# Fitting a minibinder to a helix-and-strand surface of an Mrr domain protein

This site poses a problem of mixed chemistry. A helix and the neighbouring strands expose aromatic and aliphatic side chains, bordered by charges of both signs, so a binder has to cover the hydrophobic surface while accommodating its polar rim. The target is a restriction endonuclease type IV Mrr domain-containing protein from Pantoea, possibly a single domain of it, and the binder is an 82-residue minibinder. All structures and effects described here come from computation, not from experiment.

Target sequence: MNSSDQAVISATSFTQAATLLEQSSRAHVQLSWNISGDEFFRLVNLVKQGSEMSIEKEEDVFWLTQK

Starting binder: NIKEKLKKLIKKLIDILKKYSPDSPAVEALAEIYEDNNDEDAIVYILQILMEIADEVDETEVKDEIMEIAIEFLEVLKEAEQ

In silico complex, binder last:
Amino acid sequence: MNSSDQAVISATSFTQAATLLEQSSRAHVQLSWNISGDEFFRLVNLVKQGSEMSIEKEEDVFWLTQK
Amino acid sequence: NIKEKLKKLIKKLIDILKKYSPDSPAVEALAEIYEDNNDEDAIVYILQILMEIADEVDETEVKDEIMEIAIEFLEVLKEAEQ
């Protein structure tokens, strides 16, 4: 897989995940940290309000996706 | 069939609460909501309770289970908007 096409990016915090989404209109970000209850609430509200966002579970890993 | 999907999610959340916080007053409250047809308000309330529990237990397995249910909840809500 070409590293210049689309990189699988792993976020280690909510702030990092949100930053990666702002940098790319077609983001696919792995949620790789121990999500706190506050971060969970922020994620759920973010995805609930964003029509172009989803959280997905693939291969036992959670992803935040933006189209 | 949105109501049936929401009732299924409520039952999953009740099962998690019984496993990790069986003495919580939320277990009784959720059982009452499970029998009620006002499921959307119930899930918002349940998510608040689960976020408090997730912080207290700080266990990855519990947080993963809650996240899976939140994913299903978000899918059901987006389906209802169509």

The binder initially engages through helices 3 and 4. Its L47, M51, M67 and A70 gather around target F40, while its I71 lies against target I55, E56 and F62. Each round modifies the working design, the best so far, and is compared with it. Edits always refer to binder residues.

## Round 1

N37K/T60R/E81N is expected to leave affinity essentially unchanged. None of the original side chains holds a steady contact, and of the replacements only R60 reaches the target, grazing N34. The starting binder remains the working design.

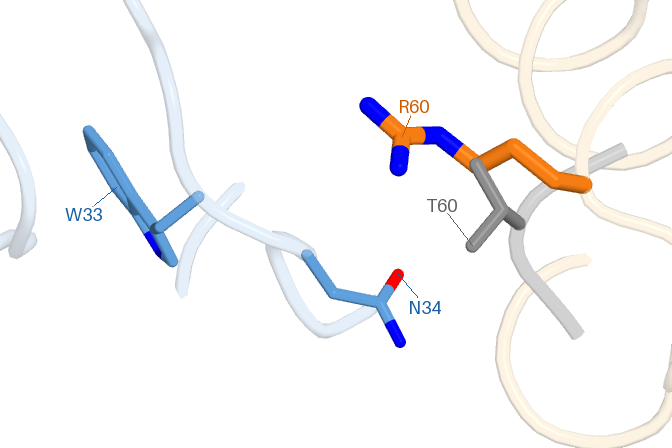
T60R near target W33 and N34, with the old side chain in gray, the new one in orange and target residues in blue. Only one of the repeated predictions is pictured each time, with dashes for its possible hydrogen bonds; a bond that most other predictions lack is treated as absent in the text.

## Round 2

E68D/K78R is expected to reduce affinity, and is dropped. Binder E68 forms a salt bridge with target K57 and leans on F62, while binder K78 hydrogen-bonds to the backbone of target M53. Both edits preserve charge but alter reach, which may matter here, although the variant cannot be placed reliably enough to tell.

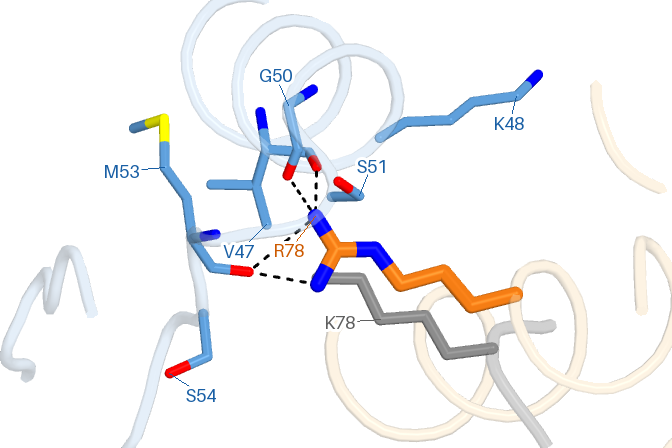
K78R beside target V47, K48, M53 and S54.

## Round 3

With M51Y/I71F, affinity is expected to fall sharply. Binder M51 covers target G37 and F40, and binder I71 rests against the strands. Two aromatic rings may crowd these contacts, but the modelled complex is too uncertain to show it. Neither edit is kept.

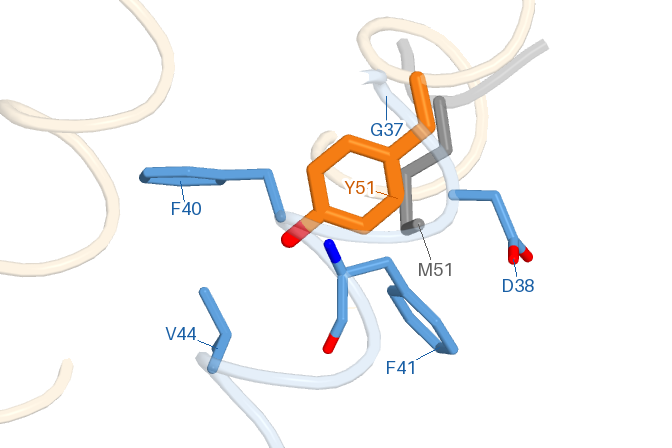
M51Y among target G37, D38, F40, F41 and V44.

## Round 4

D55N/T60R/A70G is expected to enhance affinity and becomes the working design. Binder D55 hydrogen-bonds to the backbone of target G37; N55 bonds to the backbone of both G37 and D38 and nestles against them. Removing a negative charge beside target D38 plausibly helps.

Binder R60 only brushes target N34, and G70 gives up the alanine's contact with target F40. Binder M51 leaves target G37 and F40, while binder L50 gains target F41. No single edit can be credited.

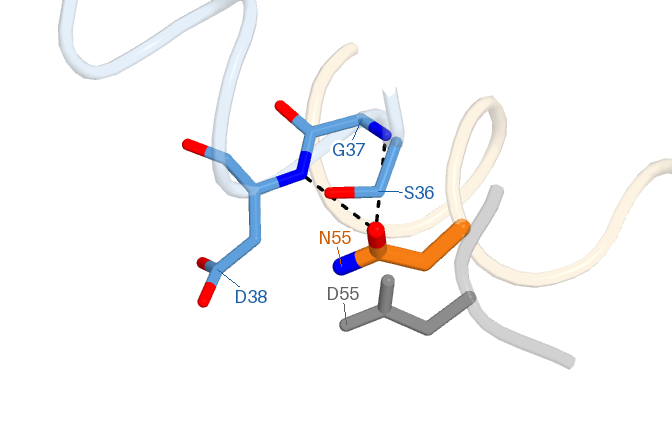
D55N next to target S36, G37 and D38.

## Round 5

V44D/F73L is expected to enhance affinity, so both edits are carried forward. Binder V44 has no steady partner, whereas D44 forms a salt bridge with target K48. Position 73 stays out of contact with either side chain. Binder L47 also gains target K48 and binder I66 gains target F41, although binder K63 and K78 lose hydrogen bonds. The new charge pair is an attractive explanation, but it is not tested alone.

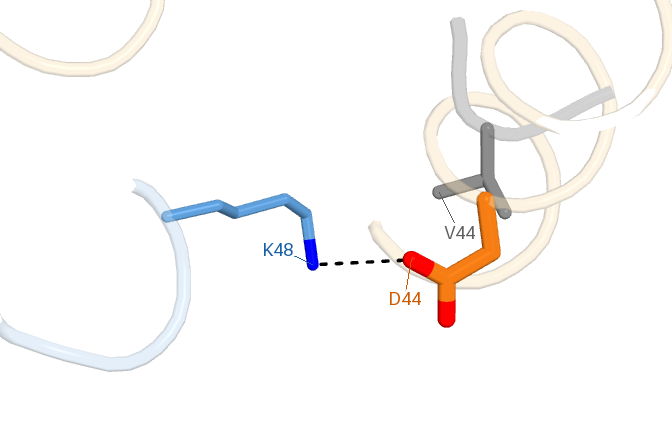
V44D and target K48.

## Round 6

For I71T, no appreciable change in affinity is expected. Threonine retains the isoleucine's contacts with target F40, I55 and F62 but loses E56, and binder M67 picks up target I35. A smaller beta-branched side chain apparently suffices here. The working design keeps I71.

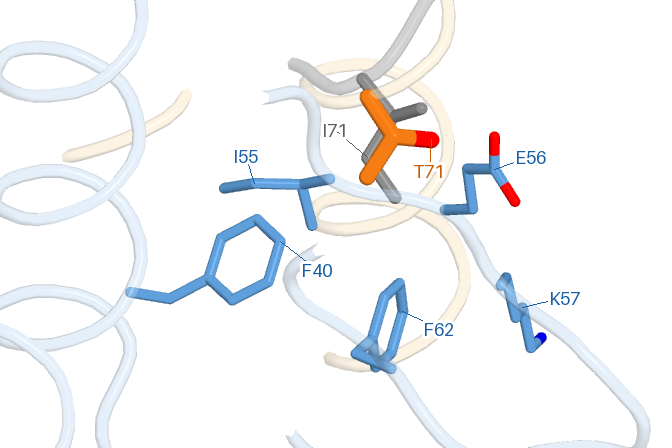
I71T with target F40, I55, E56, K57 and F62.

## Round 7

L50Y/L74R is expected to reduce affinity greatly, and is set aside. Binder L50 lies against target F41, and binder L74 against target V44, V47, K48 and I55. Arginine would bring a positive charge to a greasy patch beside a lysine, but without a dependable model of the complex, that explanation is conjecture.

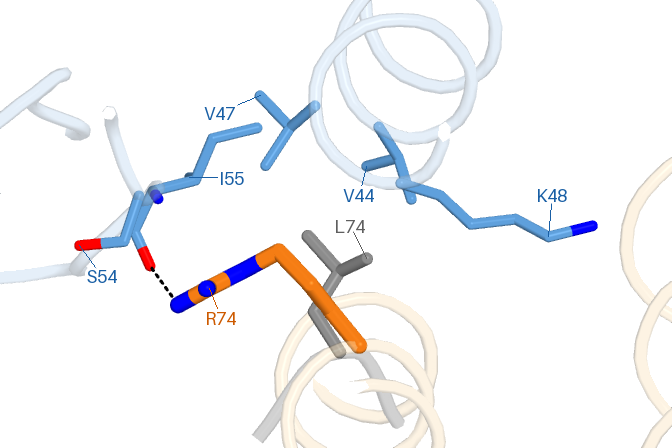
L74R facing target V44, V47, K48, S54 and I55.

## Round 8

Affinity is expected to drop with E40R/L74E/K78V. Binder E40 has a salt bridge to target K48, which R40 cannot make. Binder E74 still touches target V44 and K48 but loses V47 and I55, and V78 gives up a marginal contact with target K67. Both the lost charge pair and the thinner hydrophobic cover could contribute. The working design stands.

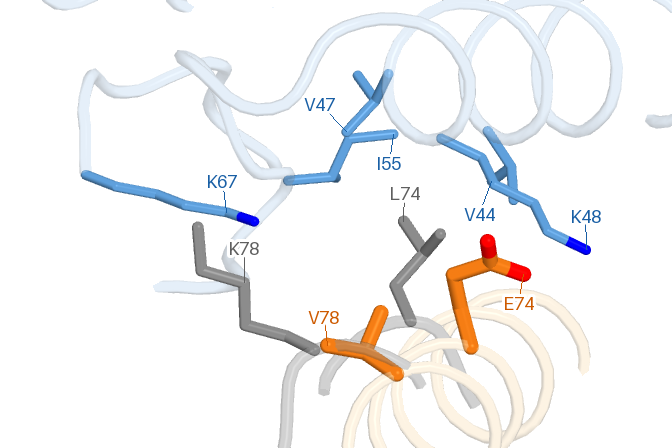
L74E and K78V with target V44, V47, K48, I55 and K67.

## Round 9

A large reduction in affinity is expected from L50F/G70L. Binder F50 loses the leucine's contact with target F41. Binder L70 reaches target F40, where glycine merely skims F41 and V44, but binder I66 comes off target F41 and binder L47 off target K48. The added bulk seems to disturb the fit along the target helix, and the pair is discarded.

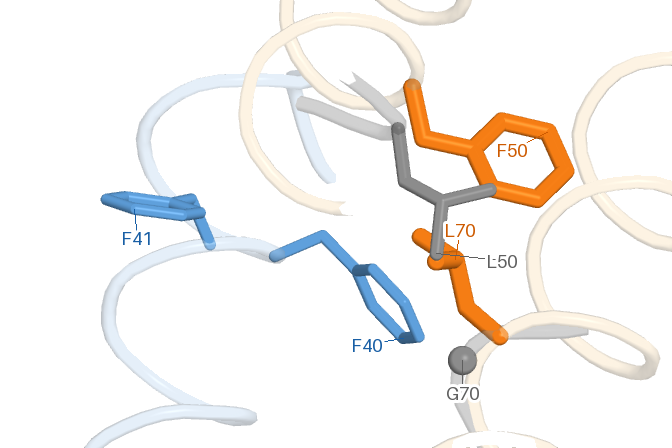
G70L and L50F beside target F40 and F41.

## Round 10

N55R/E68Y/I71W is expected to reduce affinity. Binder R55 trades the asparagine's backbone hydrogen bonds for a salt bridge with target D38, while Y68 touches target K57 without the glutamate's salt bridge. Binder W71 hydrogen-bonds to the backbone of target I55 and extends to K57, but leaves F40. The new contacts apparently fail to repay those lost, and none of the edits is retained.

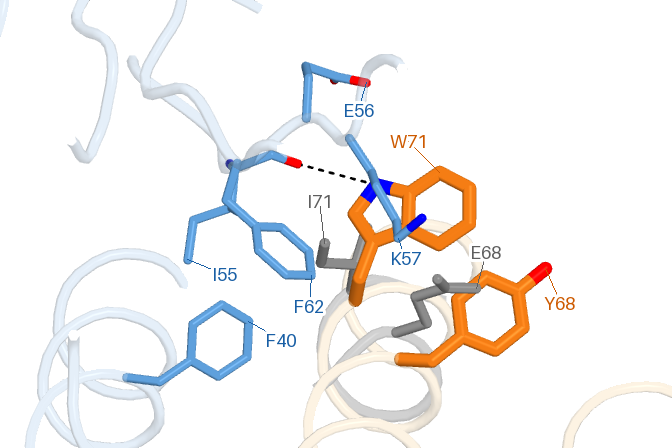
I71W and E68Y with target F40, I55, E56, K57 and F62.

## Round 11

E40A/L47F/L74F is expected to lower affinity and is not adopted. Target K48 loses its salt bridges with binder E40 and D44, along with its contacts with binder positions 47 and 77. Binder F74 keeps target V44, V47 and K48 but misses I55. Weaker engagement of the lysine is a plausible cause.

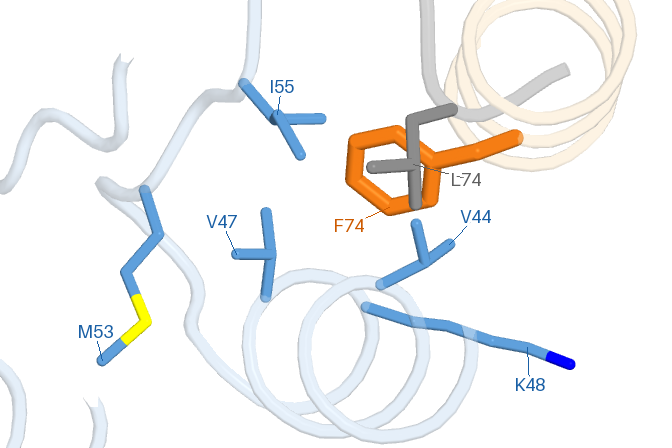
L74F against target V44, V47, K48, M53 and I55.

## Round 12

For E35N/M51G/I71N, the expectation is reduced affinity. Binder position 35 stays off the target. Glycine at 51 keeps only a trace of the methionine's contact with target D38 and F41. Binder N71 touches target F40 and V44 and bonds to the backbone of I55, but abandons E56 and F62. Lost hydrophobic cover probably outweighs that bond, and the working design is unchanged.

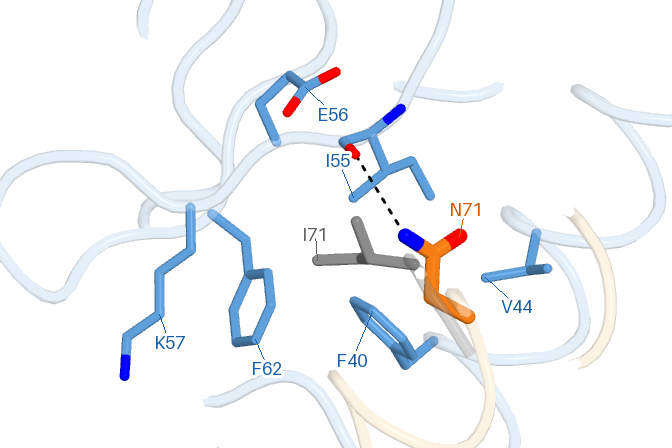
I71N among target F40, V44, I55, E56, K57 and F62.

## Round 13

L77F is expected to make little difference to affinity. Leucine and phenylalanine both rest against target K48, and the ring finds no additional partner. L77 stays.

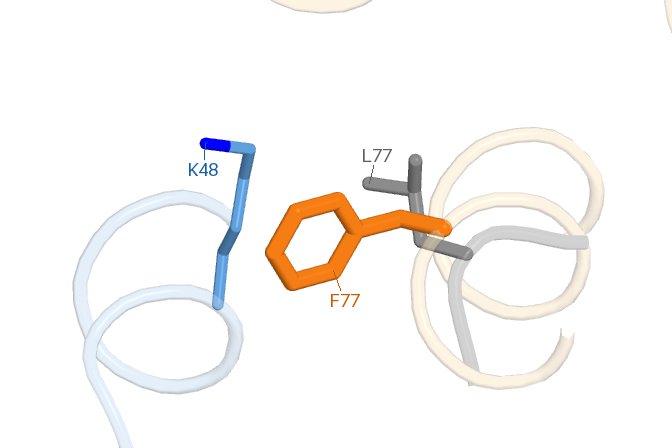
L77F alongside target K48.

## Round 14

L47V/A54V/M67V is expected to reduce affinity severely. Binder L47 reaches target F41 and K48, binder M67 reaches target F40 and F62, and binder A54 sits just at the edge of target G37 and F41. Valine shortens the long side chains, enlarges the short one and favors helices less than any of them. No reliable placement emerges to separate these effects, and the edits are dropped.

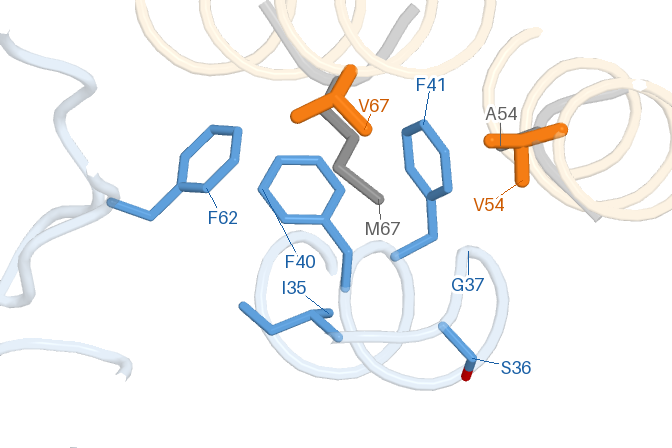
M67V and A54V near target I35, G37, F40, F41 and F62.

## Round 15

With E40M/R60I/I71F, a reduction in affinity is expected. Binder M40 forfeits the salt bridge to target K48, while I60, like the arginine, only grazes target N34. Binder F71 gains target K57 but leaves F40, as tryptophan does. Either loss could matter, and the working design stays as it is.

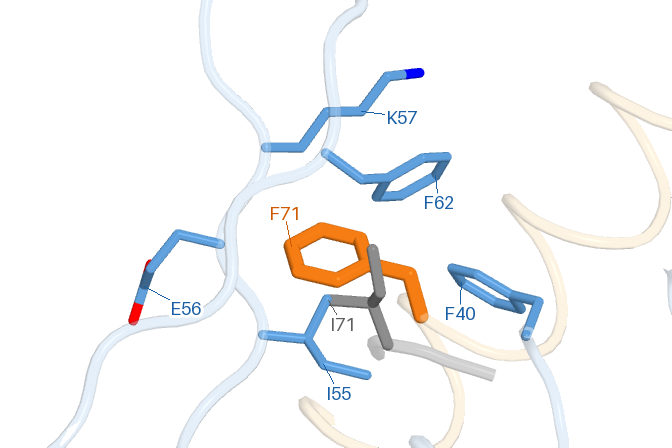
I71F with target F40, I55, E56, K57 and F62.

## Round 16

N55Q is expected to enhance affinity and joins the working design. In place of the asparagine's backbone bonds to target G37 and D38, glutamine hydrogen-bonds to D38 itself. Binder L47 gains target V44 and N45, and binder A54 settles against target G37, while binder M51 loses target D38 and binder L74 loses target K48.

This edit comes alone, so the gain is its own. The longer neutral amide may suit D38 better. Similar shifts at binder L47 and A54 accompany R55 in round 10, so they do not guarantee a gain.

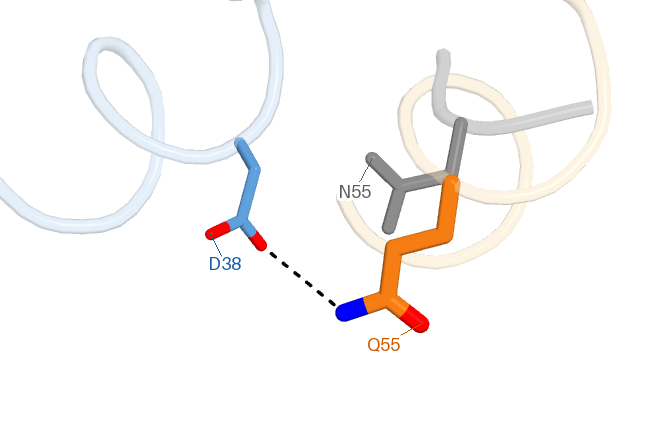
N55Q beside target D38, with the old binder laid onto the new pose.

## Round 17

L50I/L74R/E81G is expected to reduce affinity steeply. The binder adopts a different pose, in which R74 leaves target V44, V47 and I55 for a salt bridge with D38, close to the like charge of target R42. Binder I50 still touches target F41, but G81 loses the glutamate's salt bridge to target K67. The move suggests that arginine is ill suited to the leucine's hydrophobic seat. The variant is discarded.

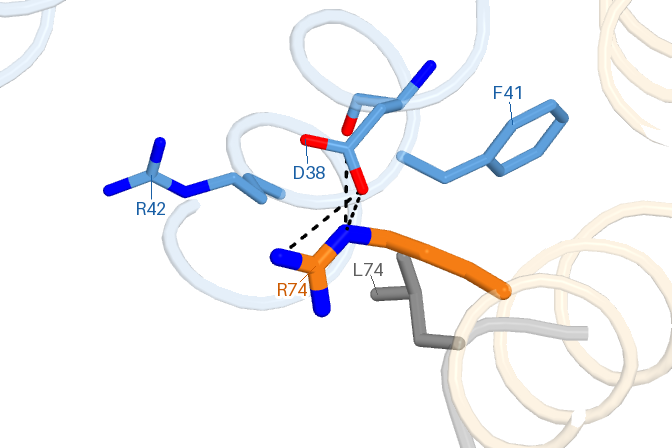
L74R with target D38, F41 and R42, with the old binder laid onto the new pose.

## Round 18

M51A/M67L/E75K is expected to reduce affinity, and is not kept. Binder A51 still meets target F41, L67 adds target I35 to F40 and F62, and the previously unengaged position 75 gains a salt bridge to target E56. However, the pose shifts and binder L47 loses target V44, N45 and K48, which may cost more than the new contacts return.

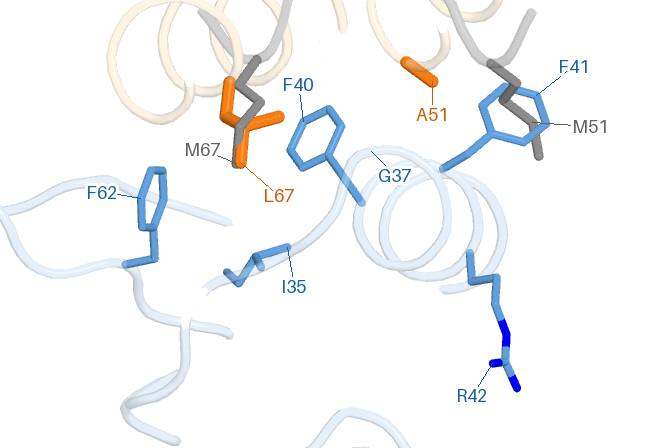
M67L and M51A with target I35, G37, F40, F41, R42 and F62.

## The resulting design

The best design is the one from round 16, carrying V44D/D55Q/T60R/A70G/F73L relative to the start. Its interface is modelled with confidence, and it is expected to have much higher affinity than the starting binder.

Final binder: NIKEKLKKLIKKLIDILKKYSPDSPAVEALAEIYEDNNDEDAIDYILQILMEIAQEVDEREVKDEIMEIGIELLEVLKEAEQ

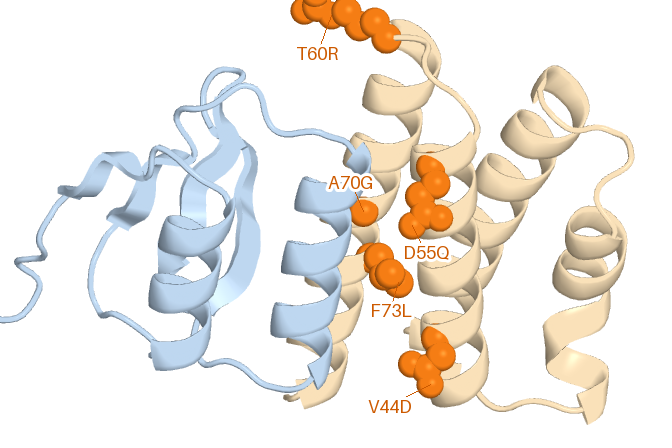
The final complex, with the target in pale blue, the binder in pale orange and side chains that differ from the start as orange spheres.

## What this target wants

The predictions favor an aliphatic centre. Binder L50, M51, A54 and I66 surround target F41, and binder L47 covers target V44, N45 and K48. Binder M67 and I71 span target F40 and F62, while binder L74 covers target V44, V47 and I55. Threonine is tolerated at binder position 71 and phenylalanine at 77, and the favored designs keep position 70 small.

At the rim, the predictions favor a neutral amide at binder position 55, preferably glutamine, facing target D38. They also favor acids opposite the target's lysines: binder D44 for K48, E68 for K57 and E81 for K67. Binder E40 is worth retaining too, since every variant that replaces it fares worse.

The changes to avoid appear to be aromatic bulk at binder positions 47, 50, 51 and 71, charge at 74, and shortening of 47, 51 or 67. These warnings come from combined edits, so the blame on any one position is inferred. In these models, a new salt bridge or hydrogen bond is a poor trade when the hydrophobic centre loses contact to make room for it.